Substitution analysis of a minibinder designed against Ssb3

The target is Ssb3, a single-stranded DNA binding protein from Eurotiales; the sequence used may represent one domain of it. The site comprises hydrophobic surface on the target's C-terminal helices, adjoining strands that carry a tryptophan and charged residues, and the N-terminal segment.

Target sequence: MSLQTPRILPAHLHAFHPSSGSSSHTVRILGTVSALRGDTATLTCGNNGDVTLILKSDSHLQMGRVVEVVGKVAELEGGQGLGIRVLATTDWGNPADCDYKIYENVVEVTHKLKPIFYDSNE

Starting binder, 68 residues: DEKELIKLEKKVLAKGKPKDALVIVAYEEYLYLGDKKKLKKEFKPYEKDFGITIDELFEKKEEILKEN

Computed backbone of the complex, before any changes:
Amino acid sequence: MSLQTPRILPAHLHAFHPSSGSSSHTVRILGTVSALRGDTATLTCGNNGDVTLILKSDSHLQMGRVVEVVGKVAELEGGQGLGIRVLATTDWGNPADCDYKIYENVVEVTHKLKPIFYDSNE
Amino acid sequence: DEKELIKLEKKVLAKGKPKDALVIVAYEEYLYLGDKKKLKKEFKPYEKDFGITIDELFEKKEEILKEN
Repeated sequence: MSLQTPRILPAHLHAFHPSSGSSSHTVRILGTVSALRGDTATLTCGNNGDVTLILKSDSHLQMGRVVEVVGKVAELEGGQGLGIRVLATTDWGNPADCDYKIYENVVEVTHKLKPIFYDSNE
Repeated sequence: DEKELIKLEKKVLAKGKPKDALVIVAYEEYLYLGDKKKLKKEFKPYEKDFGITIDELFEKKEEILKEN
């Protein structure tokens, strides 16, 4: 299991699409569950927009909870753009206990250090 | 291990400072590499830009994980 799953914001989804030439389409994203339907959910990522999650049959997401999602970038049905096919979720709790600005900094730092984290140099 | 990374992330996002983001990223890379010496070598060119060393980041990690 790879530990180097890039953390993203919604604007980064296109860079990990299967047709983008990326070697990995698995991403990690944090957000608050803002809508649930039987087979999909909406993840609100602070002030960075929303991502549609394609859920597994036994996913246990709860409205209003902050969750970290690991999943594969996939095209949504009906030409509605990109979403994430969920592989795993981790419930982080109440949004009041999660400073999303710090998560934005984590993503920013990861992208600034991209040559370290995503390229082999030895 | 990954359980410790998740614990660190939760503590930082709950009560951390913006600078603590680098602690998360450095520890995650350590878990990927499996070798602290290799991490120190790879991070060395960036220490000046970030104003902190890998050893200092690991000291911060331990402090954060000890908090209640």

No binding was measured; all structures and outcomes here are a model's predictions. In the starting complex, binder helix 1 lies against target W92 and I102, helix 2 crosses target V106 and V109 toward F117, and helix 3 meets target L113 and I116. Each variant is made from the best design so far, and all substitutions are in the binder.

Variant 1. E42K, in helix 3, leaves predicted binding essentially unchanged. Glutamate and lysine both only graze target I116, which may explain why reversing the charge matters little here. Binder E28 also loses its salt bridge to target R28, without an evident net cost. The starting design is retained.

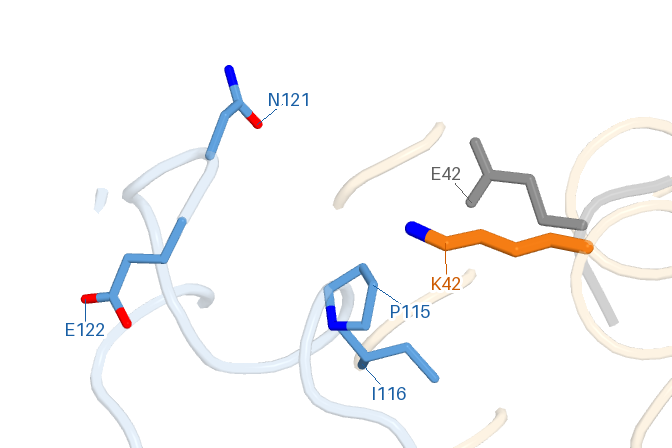
E42K near target P115 and I116, with the old side chain in gray, the new one in orange and target residues in blue. Here and below, any dashes link polar atoms that lie close in one sampled model; the description keeps to bonds found in a majority of the models.

Variant 2. With Y32H in helix 2, predicted binding is about the same. The tyrosine rests against target L3 and Q4, whereas the smaller histidine keeps the Q4 contact and hydrogen bonds to target S2. A polar contact appears to compensate for a hydrophobic one, and the substitution is not kept.

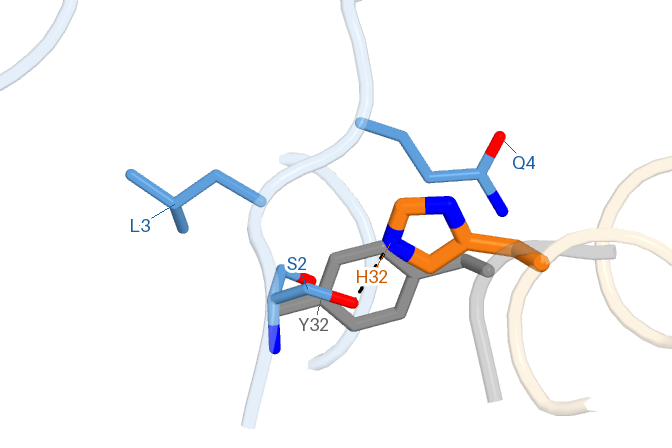
Y32H beside target S2, L3 and Q4.

Variant 3. L13Y, in helix 1, improves predicted binding. The leucine sits against target W92, C98 and I102. The tyrosine keeps W92 and I102, gives up C98 in this model and reaches target L30 and Y103, while the main-chain hydrogen bond to target D99 persists. Binder I6 also comes into contact with target W92. The larger ring probably fills this hydrophobic, partly aromatic pocket more completely. This variant becomes the best design so far.

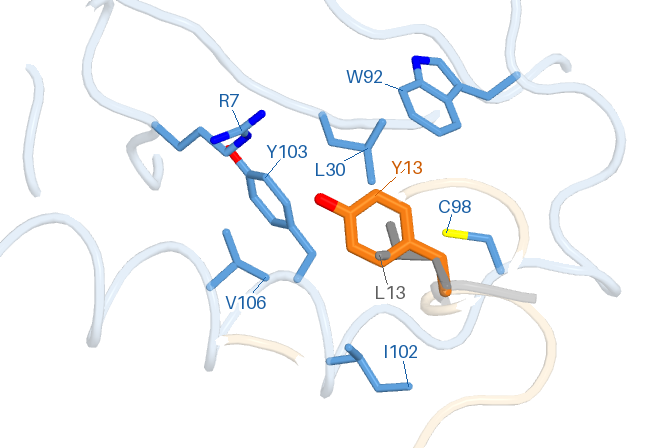
L13Y among target L30, W92, C98, I102 and Y103.

Variant 4. P18R, in helix 2, has no appreciable effect on predicted binding. The proline lies at the margin of target I102 and N105, and the arginine forms a hydrogen bond to N105 through its backbone. The long charged side chain itself finds no steady partner, which may limit any benefit. Proline is retained.

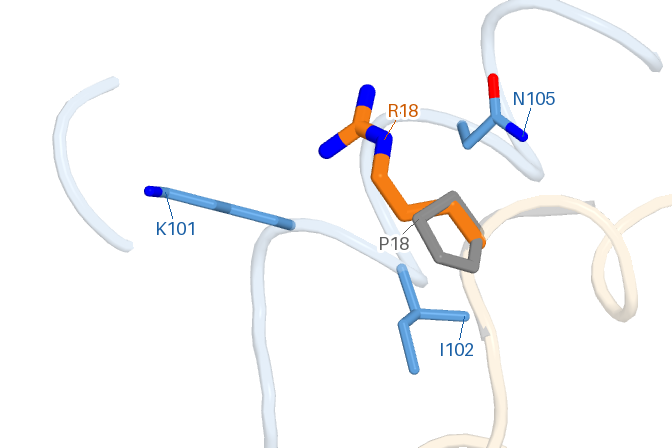
P18R near target K101, I102 and N105.

Variant 5. A14K in helix 1 and E42Y in helix 3 together leave predicted binding largely unchanged. The lysine lies against target D97, which the alanine only brushes, but the opposite charges form no salt bridge. Binder position 42 has no stable target contact as either glutamate or tyrosine. Neither substitution is carried forward.

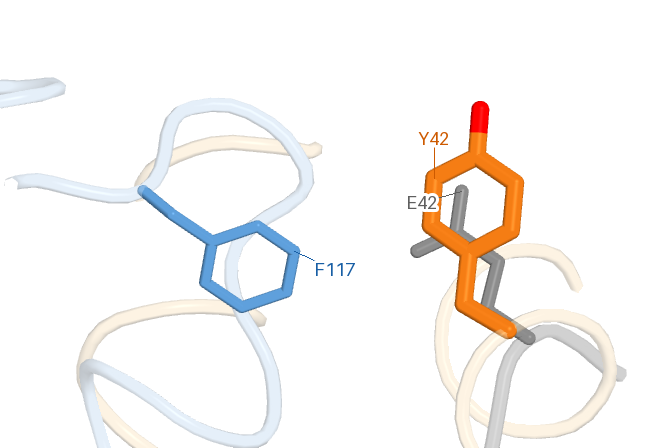
E42Y shown with target F117.

Variant 6. E29G is introduced in helix 2, and predicted binding is improved. The glutamate hydrogen bonds to target Q4 and lies against target F117, whereas glycine makes only marginal contact with target I116 and F117. Elsewhere, binder V12, L22 and E28 gain contacts with target I102, V109 and F117, respectively, while binder I6 loses target W92 and binder F50 loses target L113. Although glycine usually destabilizes a helix, removing a charged side chain from beside a hydrophobic patch may let helix 2 settle more favorably. E29G joins L13Y in the best design so far.

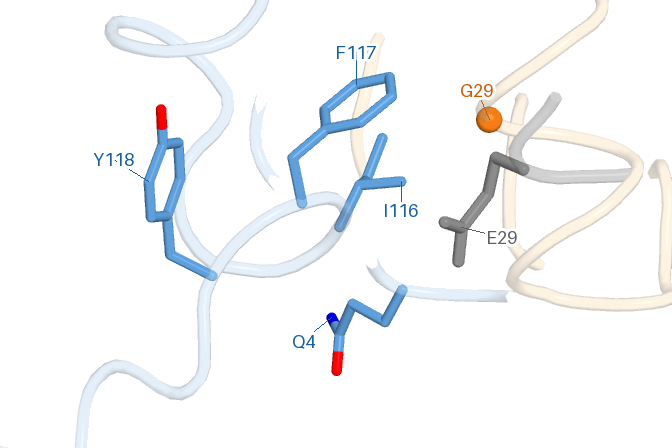
E29G near target Q4, I116, F117 and Y118.

Variant 7. Combining I6L in helix 1 with Y32H makes little difference to predicted binding. The leucine engages target W92 more fully than the isoleucine. The histidine hydrogen bonds to the backbone of target I116, replacing the tyrosine's packing with target Q4 and F117 and its bond to the backbone of target T5. The two effects may be small or may cancel, and the pair is set aside.

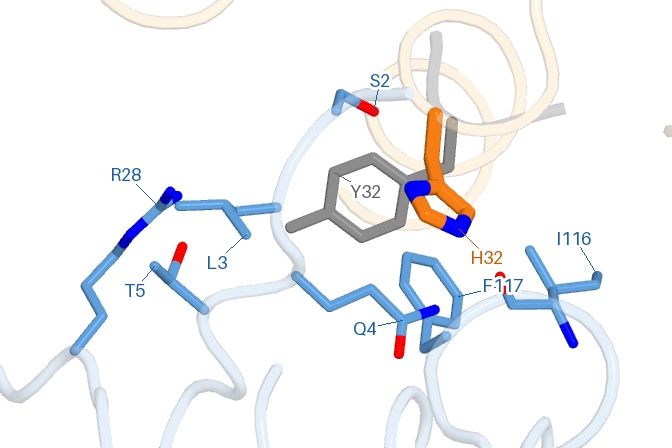
Y32H with target Q4, T5, I116 and F117.

Variant 8. E9Y in helix 1 and Y46D in helix 3 greatly reduce predicted binding. Binder E9 forms a salt bridge with target R7 and touches target W92, though it lies near the like-charged target E68. Tyrosine still contacts R7 and W92 and hydrogen bonds to R7, but cannot pair charges with it. Binder D46 keeps the contact with target L113 but loses the tyrosine's hydrogen bond to the backbone of target K112. Both the lost salt bridge and a carboxylate against leucine could be costly; this variant does not separate them and is discarded.

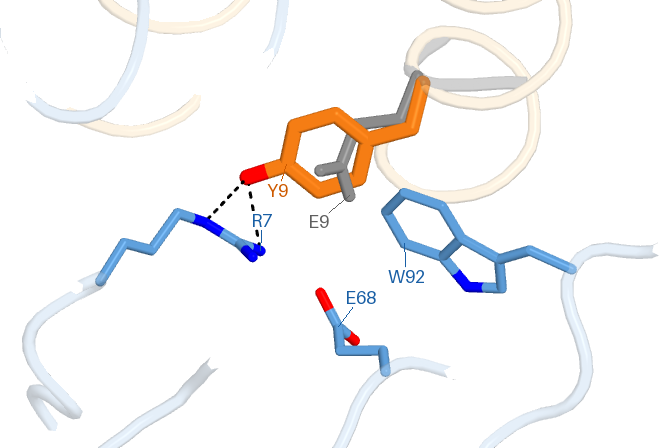
E9Y beside target R7, E68 and W92.

Variant 9. With Y13D, predicted binding is sharply reduced. In the best design so far, the tyrosine is surrounded by target L30, W92, C98, I102 and Y103. The aspartate variant cannot be placed reliably on the target, so its contacts are unknown. A short, charged side chain would presumably leave the pocket unfilled and be costly to remove from water. Tyrosine stays.

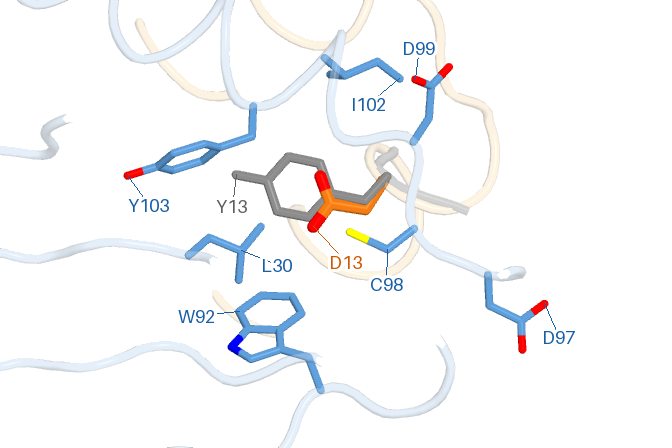
Y13D laid onto the earlier design's pose, with target L30, W92, C98, I102 and Y103.

Variant 10. E9N, together with F50D in helix 3, reduces predicted binding. The asparagine still touches target W92 but has no salt bridge to target R7, and the aspartate loses the phenylalanine's contact with target V109. Helix 3 contacts also shift: binder E42 meets target P115, and binder Y46 meets target V109 while losing its bond to target K112. Loss of the charge pair, the hydrophobic contact or both may be responsible. Neither substitution is kept.

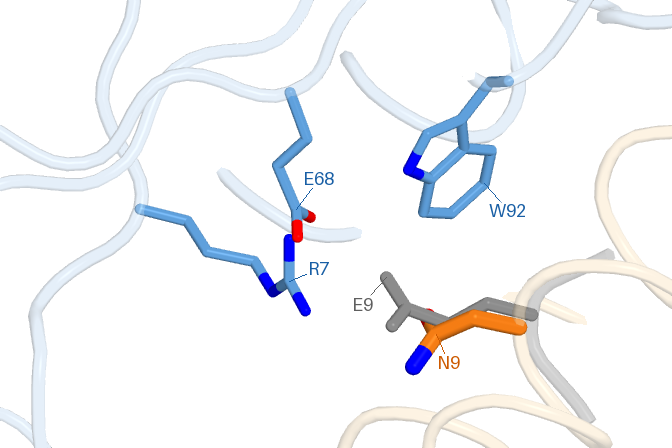
E9N beside target R7, E68 and W92.

Variant 11. When Y13F is paired with E28D in helix 2, predicted binding is reduced. The phenylalanine preserves the tyrosine's contacts except that with target C98. The aspartate preserves the salt bridges to target R7 and R28 and the contact with target F117, and adds a hydrogen bond to target Q4. Binder Y46 loses its bond to target K112. These modest differences do not clearly explain the result, and the best design so far stands.

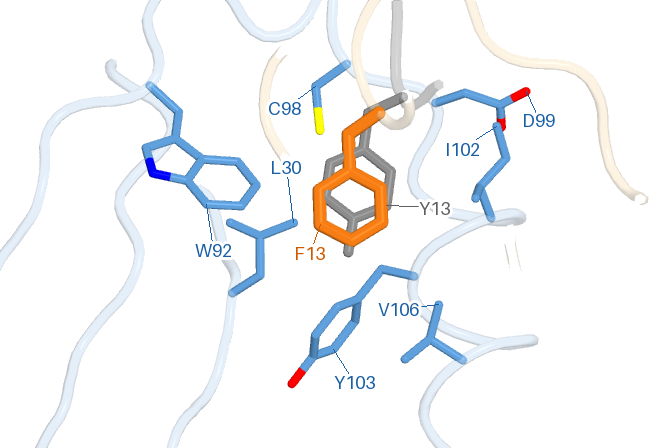
Y13F among target L30, W92, C98, I102 and Y103.

Variant 12. V12L in helix 1 and F50V together reduce predicted binding substantially. Binder V12 and F50 rest on target I102 and V109, respectively, and their replacements scarcely make these contacts. Both positions remain hydrophobic, which suggests that side-chain shape and reach matter along this target helix. The loss cannot be assigned to either substitution, and both are dropped.

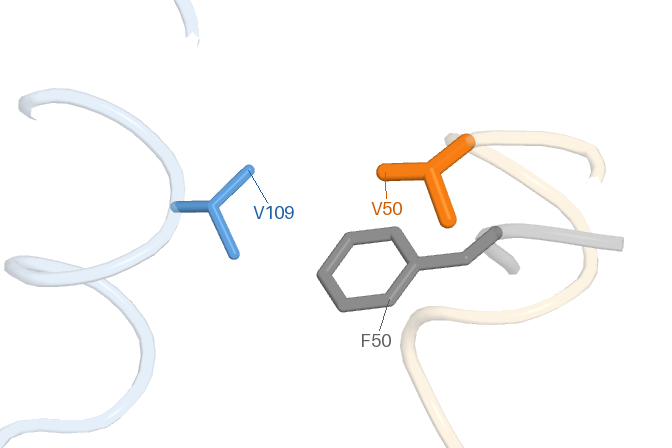
F50V shown with target V109.

Variant 13. L39M and F50W, both in helix 3, leave predicted binding about where it was. The methionine reaches target I116, which the leucine only skims. The tryptophan keeps target V109 and adds target L113, and binder I6 regains target W92. A larger aromatic residue thus seems tolerated at binder position 50, but the added contacts bring no clear benefit and the variant is not adopted.

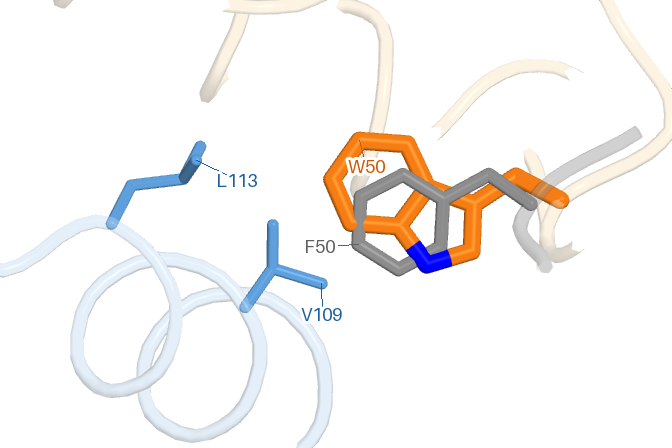
F50W beside target V109 and L113.

Variant 14. With Y32R and the loop substitution I52T, predicted binding is improved. The arginine keeps the tyrosine's contact with target F117 and exchanges those with target Q4 and T5 for hydrogen bonds to the backbone of target I116 and F117. Its guanidinium group is well suited to carbonyls exposed at a helix end. Binder A14 gains a main-chain hydrogen bond with target D97 and binder L39 meets target I116, while binder Y46 loses its bond to target K112. Binder position 52 has no stable target contact before or after, so Y32R is the likelier contributor, though it is not tested alone. Both enter the best design so far.

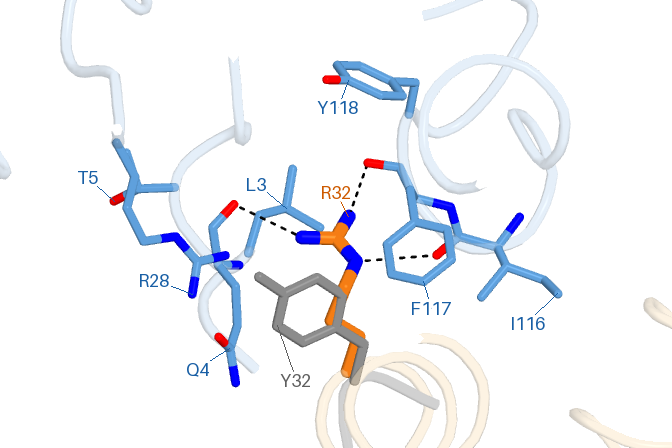
Y32R with target Q4, T5, I116 and F117.

Variant 15. E9Y on its own greatly reduces predicted binding. As in variant 8, the tyrosine hydrogen bonds to target R7 and lies against R7 and target W92, but the salt bridge is gone. This substitution is therefore sufficient for a large predicted loss. Together with the E9N variant, it suggests that the charge pair outweighs any repulsion from target E68, although ring bulk may also contribute. Glutamate is retained.

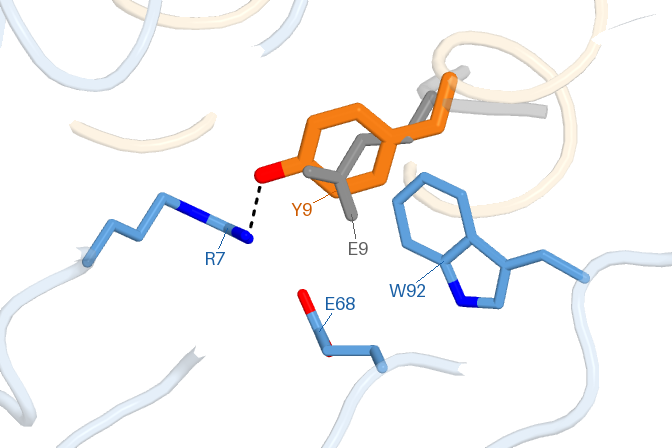
E9Y shown with target R7, E68 and W92.

Variant 16. After A14H, predicted binding is effectively unchanged. Alanine and histidine both touch target D97 and hydrogen bond to its backbone. As with lysine in variant 5, a larger side chain seems to add little at this edge of the site, and alanine stays.

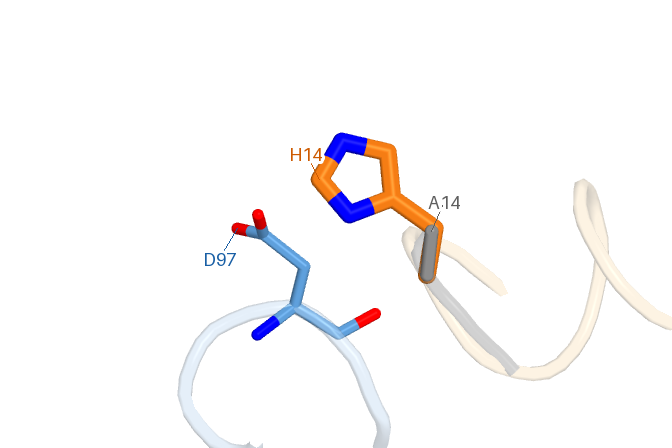
A14H beside target D97.

Variant 17. V12W combined with E28L causes a large reduction in predicted binding. The tryptophan contacts target I102, as the valine does. The leucine lies against target R7 and F117 but cannot form the glutamate's salt bridges with target R7 and R28. Removing this counter-charge is a plausible cause, although a poor fit of the bulky tryptophan cannot be excluded. The pair is discarded.

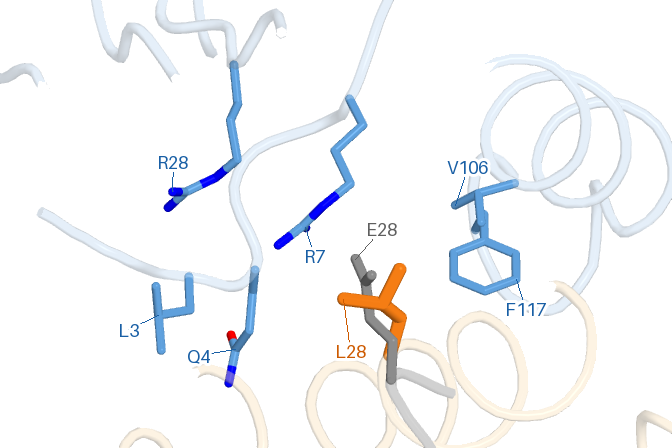
E28L near target R7, R28, V106 and F117.

Variant 18. I6K and E42K together improve predicted binding. Where the isoleucine only grazes target W92, binder K6 lies against the ring and forms a salt bridge with target E68, a good match for lysine's aliphatic stem and charged tip. Binder K42 keeps the contact that glutamate now makes with target I116 and adds a hydrogen bond to the backbone of target P115. Binder F43 also meets target I116. E42K alone is neutral in variant 1, but its surroundings have since changed, so either lysine or both may contribute. Both are kept.

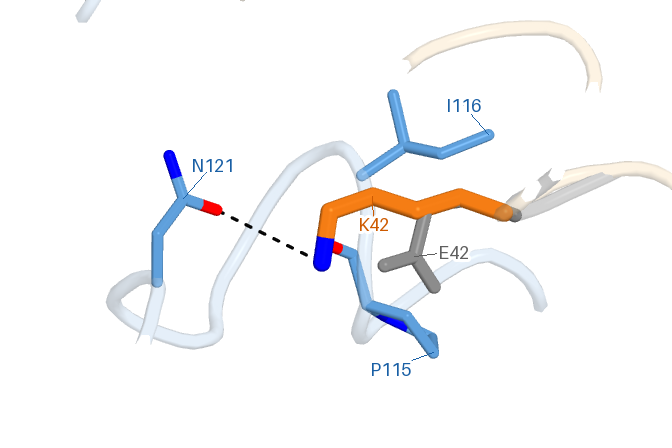
E42K near target P115, I116 and N121.

Variant 18 is the best design overall, carrying I6K, L13Y, E29G, Y32R, E42K and I52T. Its predicted binding is greatly improved over the starting design, and its interface is modelled with confidence.

Final binder sequence: DEKELKKLEKKVYAKGKPKDALVIVAYEGYLRLGDKKKLKKKFKPYEKDFGTTIDELFEKKEEILKEN

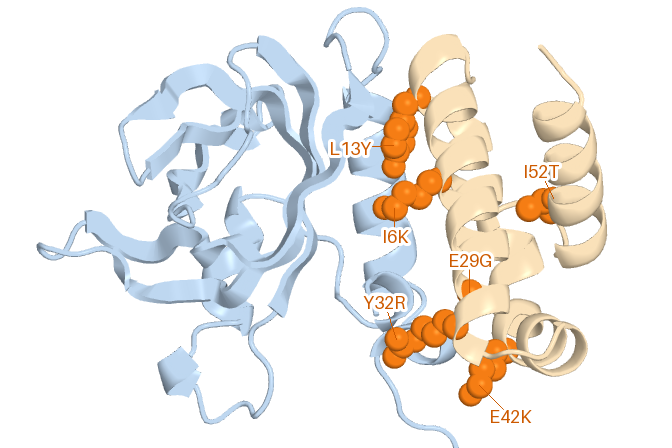
The final complex, with the target in pale blue, the binder in pale orange and side chains that differ from the start as orange spheres.

The predictions favor a binder that combines fitted hydrophobic packing with specific charge pairs. Binder position 13 is best served by a large aromatic residue, tyrosine among those tried, in the pocket around target I102 and Y103. Glutamate is favored at position 9, opposite target R7, and probably at position 28, between target R7 and R28. Binder V12, A21, L22, I24, V25 and F50 cover the target helix from I102 to T110, while binder L33, L39, F43 and Y46 cover the patch around target L113 and I116. Glycine is preferred to glutamate at binder position 29, beside target F117.

Paired substitutions also support long basic side chains at the binder's rim: lysine at position 6 toward target E68, and arginine at 32 and lysine at 42 toward the backbone of target P115 to F117. Larger residues at binder positions 14 and 18 offer little. The predictions argue most directly against aspartate at binder position 13 and tyrosine at position 9. Less certainly, because these changes occur only in pairs, they disfavor shortening or neutralizing binder E28, enlarging V12, and replacing the binder's aromatic residues with aspartate at position 46 or with small side chains at position 50.